# Antibody variants against a DUF1330 domain-containing protein

Our target is a DUF1330 domain-containing protein from Pseudomonadota.

Here is its sequence: MVAYWIAALSADDMKPLEDYAKQARVAVDKYGGRSLSRLGRFKLLEGEFIGDKMAVIEFDSMEQAVACYNSPEYQKAKALRDGKTEGLFFVVEETD

And here is our starting Fv, with VH and VL each numbered sequentially: VH: EVQLVQSGAEVKKPGSSVKVSCKASGGTLSNYTVSWVRQAPGQGLEWMGGINNFNGATNYAQKFQGRVTITADESTSTAYMELSSLRSEDTAVYYCARPNTEDTPQRMDSWGQGTLVTVSS VL: NFMLTQPHSVSESPGKTVTISCTRSSGSFDLDFVYWYQQRPGSAPTTVIYRDDKRPSGVPDRFSGSIDSSSNSASLTISGLKTEDEADYYCQSYESYLRGPVFGGGTKLTVL

Predicted starting complex, target first:
């Protein structure tokens, strides 16, 4: 079942977010992720939410998306944004 | 340092196919992306496609979609590129390339020596 | 897909400095790495700059790379030019796995 890696992030300084994004591509490519949106503009239609940049990445499975997140390559990239970004990051599985 | 050794030069007729091999020595292809890049006489570098040996996924440039097939045999540390329906404009030197580290999959650091494929009637 | 545009040729005298530009048509060098390759006649390319501004072991420090965000361009700068630097130089960038790497058209450097 296809799964969607979804991150909605905000940062005061774009440089750490850009550095993170460049390095994270290494892991995404290794695990076969297909970028649908890369820090694209997003518009909140209702509710309250922290984040104004969004990444949406399609993976072949939930297991593959989670493996990418937990990989040494991704965790190395994530360290570039530690303490410098806020938001949500989750994986959702496509339904039948 | 890995060395990539390619198969020898080939002369082909239009409409035929060619399969070029790329063997790694002093290293492996496992978990590495292997890219295929060609260069026509007097022209620049043109990416044709690649194989990610970590997950087995292939990716082809749109120009070659339907004509190119890239495979790897990890037991022999050999990658292959096959180009079908050859035309005279496919005359070029064909290179394979691999990054030096697994964490830079689109970096092309180690290059094969190149394989001249000449397509003539 | 995006395009990378390089000058067709540049020339400069030994001992001087040359800069080779690489302008990206869409997307951003702020989000995607640039790589630089040197190709001498009859030889396979070799990497001189990776990940924007890094040198592989064995590449002299007179080779440097930089990004200009405002013009969406990358530059390869070679100082202290030597006759052995005469070669073709290619930039390369990569947006996504599905689209693959893109090369610039190449720049012929002549050292006069």

Every structure and every effect on binding here is a computed estimate, and none has been tested experimentally.

## Step 1: VL S96->G

If VL S96->G is tested, it should come out behind the starting design, which is our current lead. This CDR-L3 serine only grazes target R25, and the glycine variant cannot be placed reliably, so the contacts explain little. Perhaps glycine leaves the loop too flexible here.

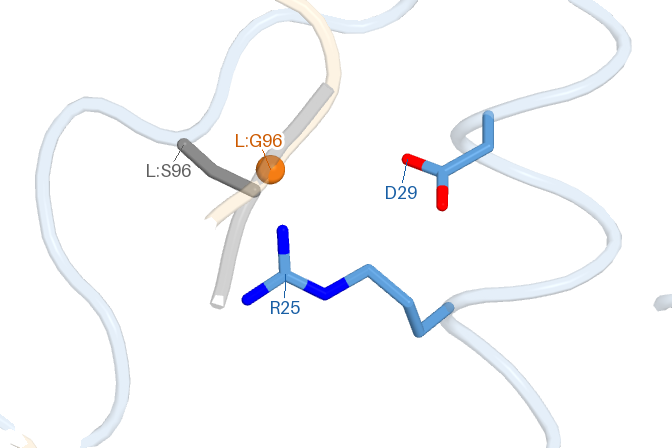
VL S96->G is shown near target R25 and D29, with the old side chain in gray, the new in orange and target residues in blue. Dashes in these pictures mark polar contacts in a single prediction; some don't hold up in repeat predictions, and the text doesn't count them.

## Step 2: VL Y94->H and VL G100->R

The variant with VL Y94->H and VL G100->R is predicted to bind far worse. In CDR-L3, the tyrosine rests against target R25 and D29 and hydrogen-bonds to D29, while the glycine has no lasting contact. The variant's pose is uncertain. Losing the tyrosine is a plausible cause, but we cannot separate the edits, and we keep neither.

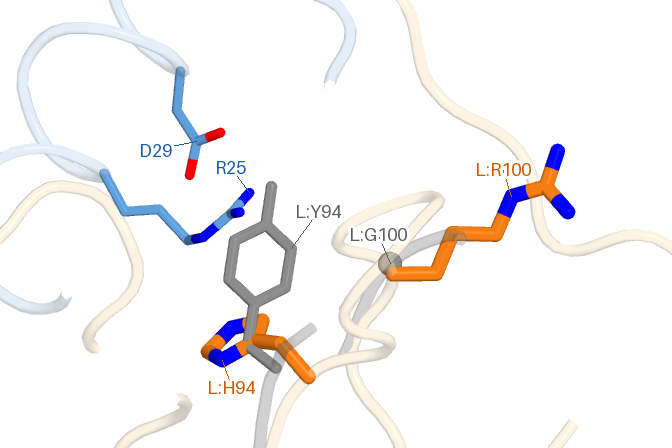
VL Y94->H and VL G100->R are overlaid on the earlier pose, with target R25 and D29.

## Step 3: VL L31->Y

Introduced into CDR-L1, VL L31->Y is a predicted setback for binding. The leucine lies against target E18, and its backbone hydrogen-bonds to target R38. With tyrosine we get no dependable pose. The larger ring may be harder to accommodate, and leucine stays.

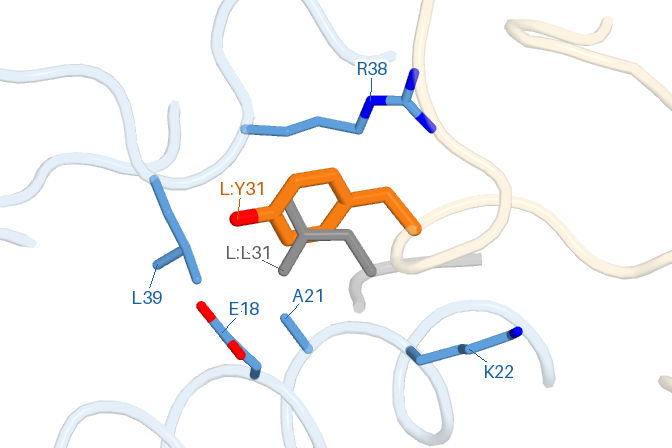
VL L31->Y appears among target E18, A21, K22, R38 and L39.

## Step 4: VH F54->Y

With VH F54->Y in place, modeled binding is weaker than for the current lead. This CDR-H2 phenylalanine sits against target K30 and Y31, and where the tyrosine would sit is unclear. It adds only a hydroxyl, so we might infer a cost for pushing a polar group into a largely nonpolar contact.

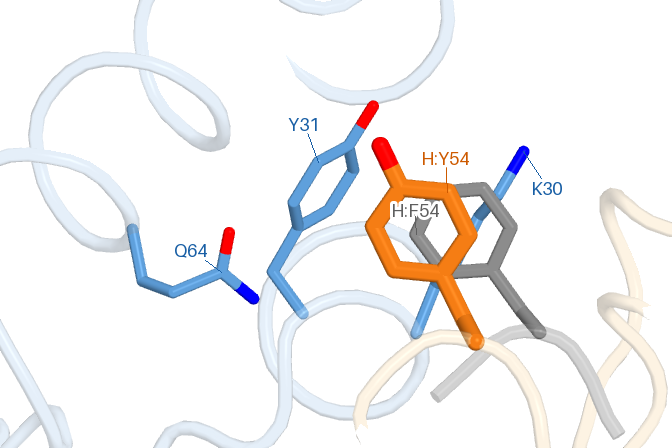
VH F54->Y is drawn with target K30, Y31 and Q64.

## Step 5: VL D52->K

If we test VL D52->K, it should come out far behind the current lead. The aspartate, in CDR-L2, forms a salt bridge with target K22. The variant finds no clear placement, but the chemistry suggests a reason: we have exchanged an attraction for two positive charges facing each other.

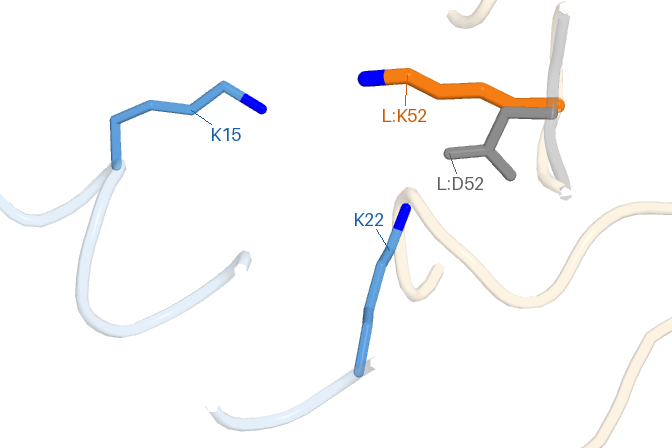
VL D52->K is laid onto the earlier pose beside target K15 and K22.

## Step 6: VH N55->A and VL D30->G

The variant with VH N55->A and VL D30->G is expected to bind better, and it becomes the current lead. In CDR-H2, the asparagine only brushes target K30, Y31 and G32, whereas alanine settles against Y31. In CDR-L1, the aspartate sits close to another acid, target E18, whereas glycine just skims E18 and K22. Relief of that repulsion probably helps, though this step alone cannot divide the credit.

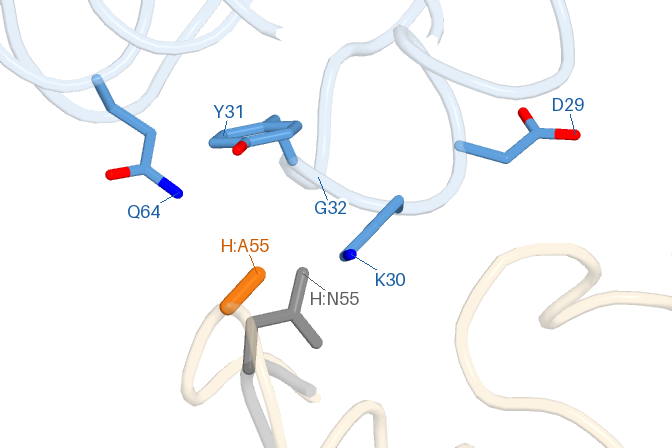
VH N55->A is shown with target D29, K30, Y31, G32 and Q64.

## Step 7: VL F33->E

Introduced into this binder, VL F33->E is a large setback for predicted binding. The CDR-L1 phenylalanine leans on target K22, and the glutamate variant has no trustworthy pose. You might expect an acid to suit a lysine. But lysine also has a long hydrocarbon stem, which a ring may cover much better.

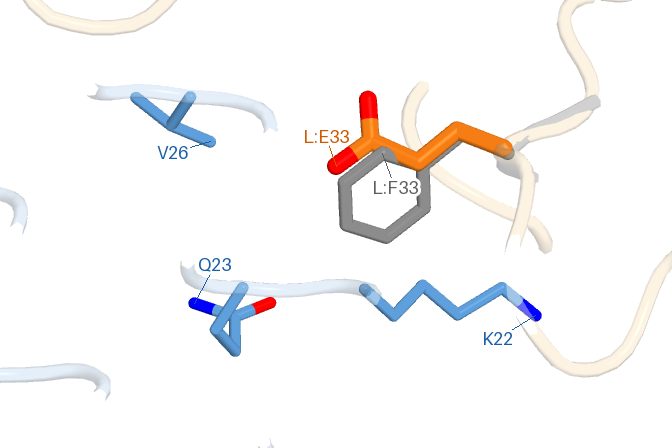
VL F33->E is superimposed on the earlier pose with target K22, Q23 and V26.

## Step 8: VL Y97->R

With VL Y97->R in place, computed binding is about the same as for the current lead. The CDR-L3 tyrosine lies across target R34 and L36, while arginine only just reaches S35. Meanwhile VL R99 picks up a contact with target R34 and a hydrogen bond to the backbone of target G32, which may offset the loss. We keep tyrosine.

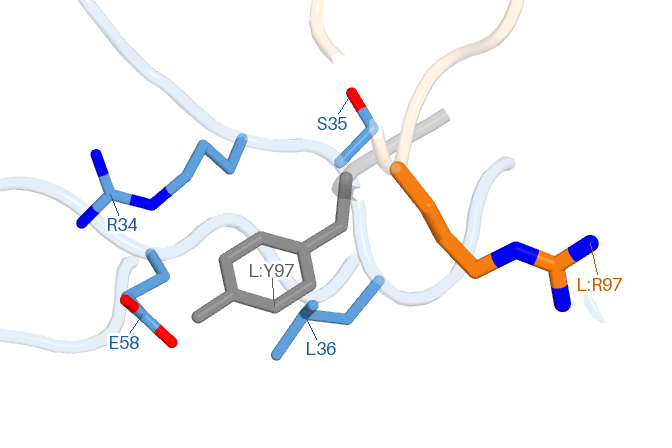
VL Y97->R appears beside target R34, S35, L36 and E58.

## Step 9: VH T104->D

Put to the test, VH T104->D should come out ahead of the current lead, so we carry it forward. The CDR-H3 threonine has no persistent contact, but aspartate meets target V26, and VL F33 now also reaches target Q23 and V26. Valine offers no charge to pair with, so the gain may come from how the loops seat against this helix.

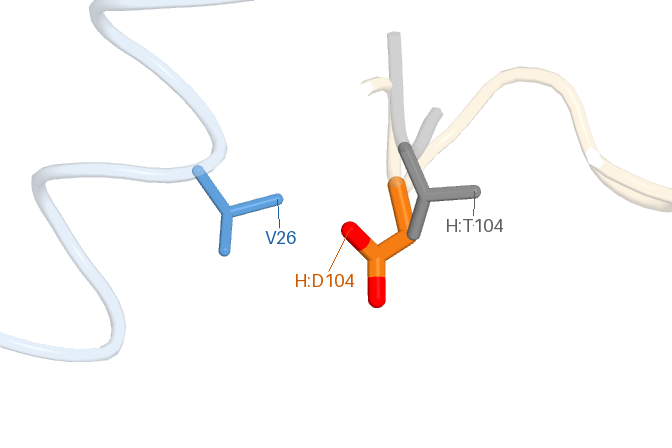
VH T104->D is drawn with target V26.

## Step 10: VL E95->G

The VL E95->G variant is predicted to bind better, and it takes over as the current lead. Before and after, this CDR-L3 residue hydrogen-bonds to target R25 through its backbone, so the contacts do not explain the gain. Possibly glycine lets the loop hold that geometry with less strain.

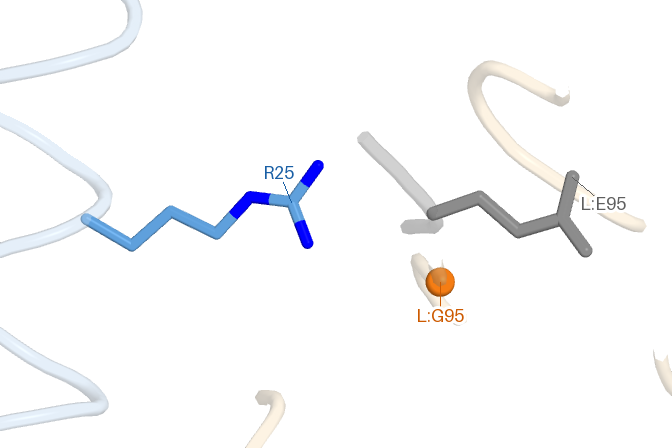
VL E95->G is shown next to target R25.

## Step 11: VL G30->Q

Introduced into CDR-L1, VL G30->Q is a neutral change for modeled binding. Where glycine hardly reaches target E18 and K22, glutamine rests on E18 and hydrogen-bonds to it. That bond may only repay the cost of ordering a flexible side chain and stripping away its water. Glycine stays.

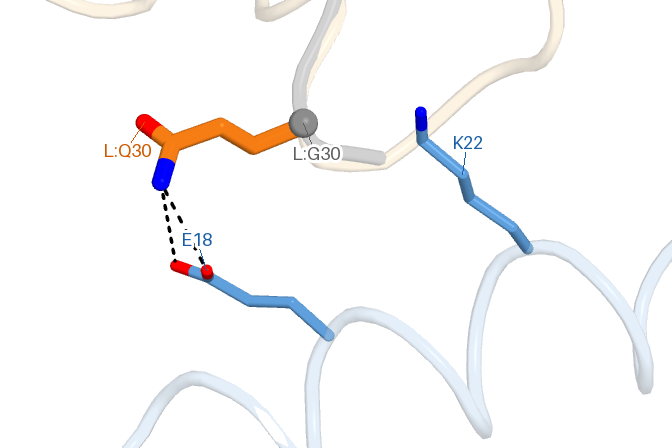
VL G30->Q appears with target E18 and K22.

## Step 12: VL P101->T

With VL P101->T in place, we expect weaker binding than for the current lead. Neither residue makes steady contact from this CDR-L3 position. Elsewhere, VH Q106 loses touch with target V26, while VL L31 gains target L39. The effect looks indirect: proline may brace the neighboring loops.

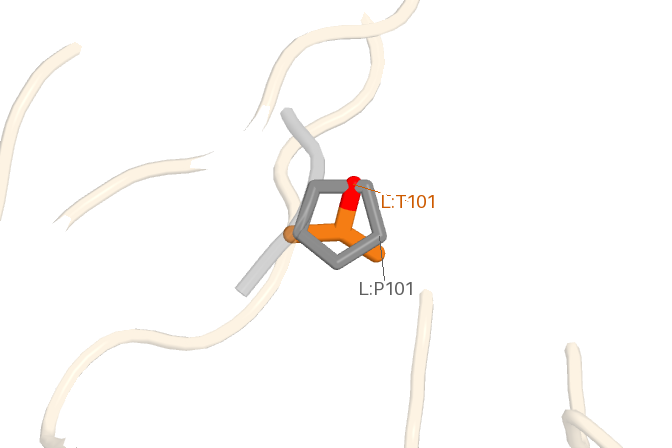
VL P101->T is shown with no target residue near enough to draw.

## Step 13: VH N53->H and VH Q106->A

If VH N53->H and VH Q106->A are tested together, they should fall far behind the current lead. VH position 53, in CDR-H2, has no regular contact either way. In CDR-H3, the glutamine lies against target V26 and hydrogen-bonds to target D29. Alanine does neither, and VH D104 loses V26 as well. That points toward the glutamine, although neither edit is tried alone.

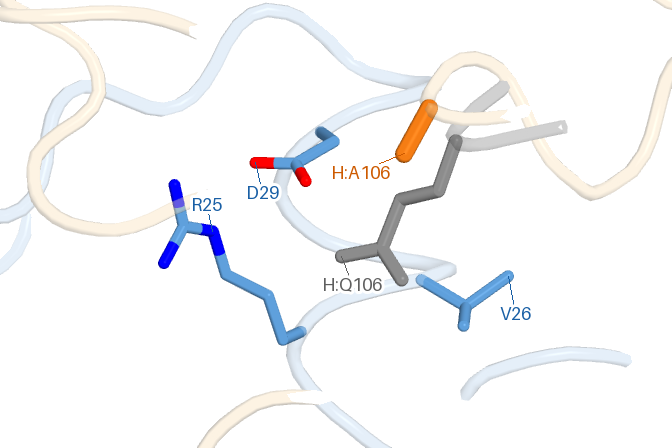
VH Q106->A is drawn with target R25, V26 and D29.

## Step 14: VL G30->D

The VL G30->D variant is predicted to bind far worse. We trade glycine's glancing contact with target E18 and K22 for the starting aspartate, and no convincing pose emerges. Since the larger, neutral glutamine is tolerated, repulsion from E18 is a likelier cause than size. This also suggests that removing the acid matters in step 6.

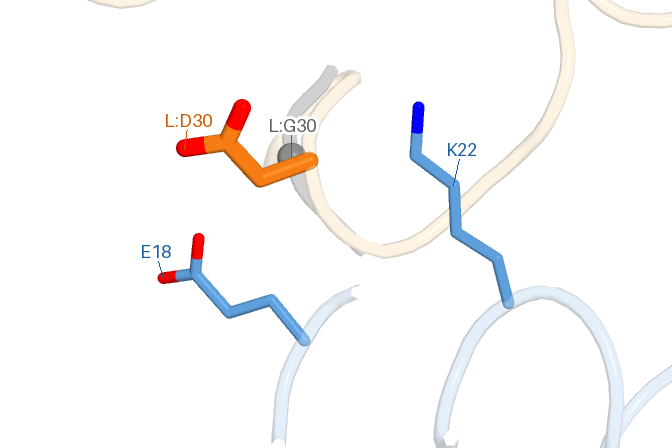
VL G30->D is overlaid on the earlier pose near target E18 and K22.

## Step 15: VH N52->H and VL L31->Y

Introduced together, VH N52->H and VL L31->Y are a predicted setback for binding. The CDR-H2 asparagine hydrogen-bonds to the backbone of target D29 and K30, while histidine holds no stable contact. The tyrosine keeps leucine's contacts with target E18 and R38 and adds L39.

The whole pose also shifts. VH F54 leaves target K30 and Y31, VH A55 leaves Y31, and VH D104 approaches the like-charged target D29. New contacts, VL F33 with target R25 and VL R51 with target V26, apparently fail to compensate. The tyrosine is unfavorable alone in step 3, so we cannot simply blame histidine.

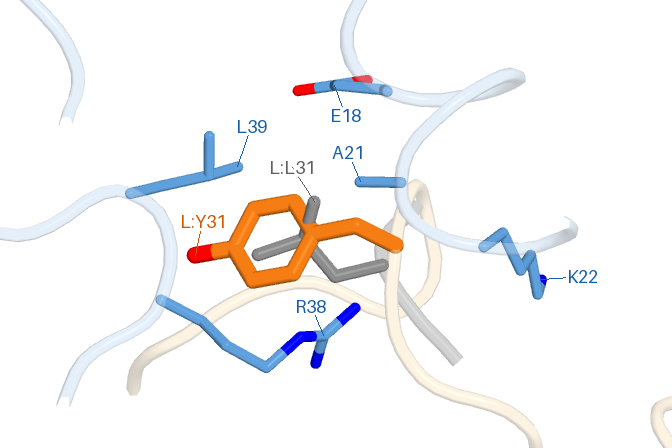
VL L31->Y is shown among target E18, A21, K22, R38 and L39.

## Step 16: VH A55->Y

With VH A55->Y in place, computed binding is weaker than for the current lead. Alanine sits against target Y31. Tyrosine instead reaches target G32, D60 and Q64, hydrogen-bonding to D60, and VL L31 gains target L39. Those additions do not account for the decline, but a small residue close to Y31 may suit CDR-H2 better.

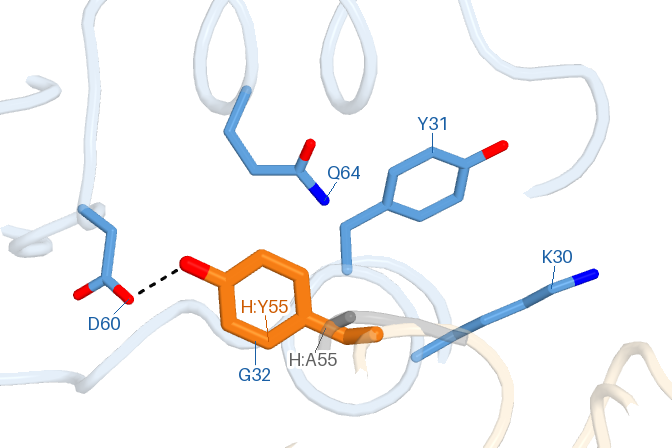
VH A55->Y appears with target K30, Y31, G32, D60 and Q64.

## What this target wants from a binder

Our best design is the one from step 10, carrying VH N55->A, VH T104->D, VL D30->G and VL E95->G. It is predicted to bind far better than the start, and its interface is modeled with confidence.

Here is its sequence: VH: EVQLVQSGAEVKKPGSSVKVSCKASGGTLSNYTVSWVRQAPGQGLEWMGGINNFAGATNYAQKFQGRVTITADESTSTAYMELSSLRSEDTAVYYCARPNTEDDPQRMDSWGQGTLVTVSS VL: NFMLTQPHSVSESPGKTVTISCTRSSGSFGLDFVYWYQQRPGSAPTTVIYRDDKRPSGVPDRFSGSIDSSSNSASLTISGLKTEDEADYYCQSYGSYLRGPVFGGGTKLTVL

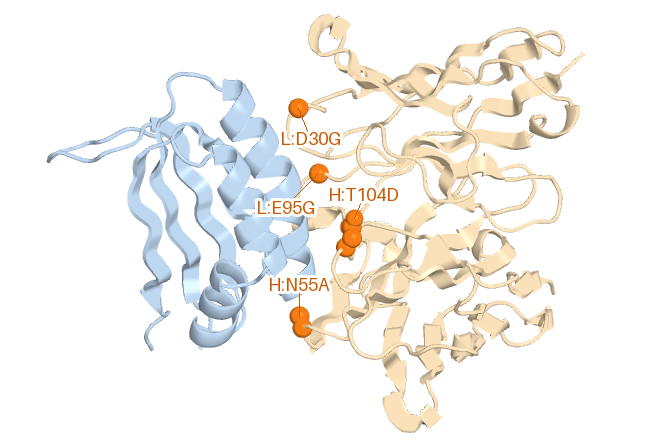
The whole final complex is shown with the target in pale blue, the binder in pale orange and side chains that differ from the start as orange spheres.

So what do the predictions favor? Much of the interface follows the target helix from E18 to Y31. They favor acids facing the target's bases: VL D52 pairs with K22, and VL D32, which we never vary, with R25 and R38. They favor nonpolar side chains along that helix, with VL L31 on E18, VL F33 on K22, Q23 and V26, VH F54 on K30 and Y31, and a small VH A55 on Y31.

Around target V26 and D29, the preferred design uses VH D104 and the hydrogen-bonding amides of VH Q106 and VH N52, though we edit those amides only alongside other positions. In CDR-L3, the predictions favor VL G95, S96 and P101, and accept tyrosine or arginine at VL 97. VL Y94 seems worth keeping, on less direct evidence.

Above all, they argue against an acid at VL 30, where neutral glycine or glutamine serves, against lysine at VL 52, and against glutamate at VL 33. They also disfavor enlarging VL 31, VH 54 or VH 55 to tyrosine, even where the bigger side chain reaches more of the target.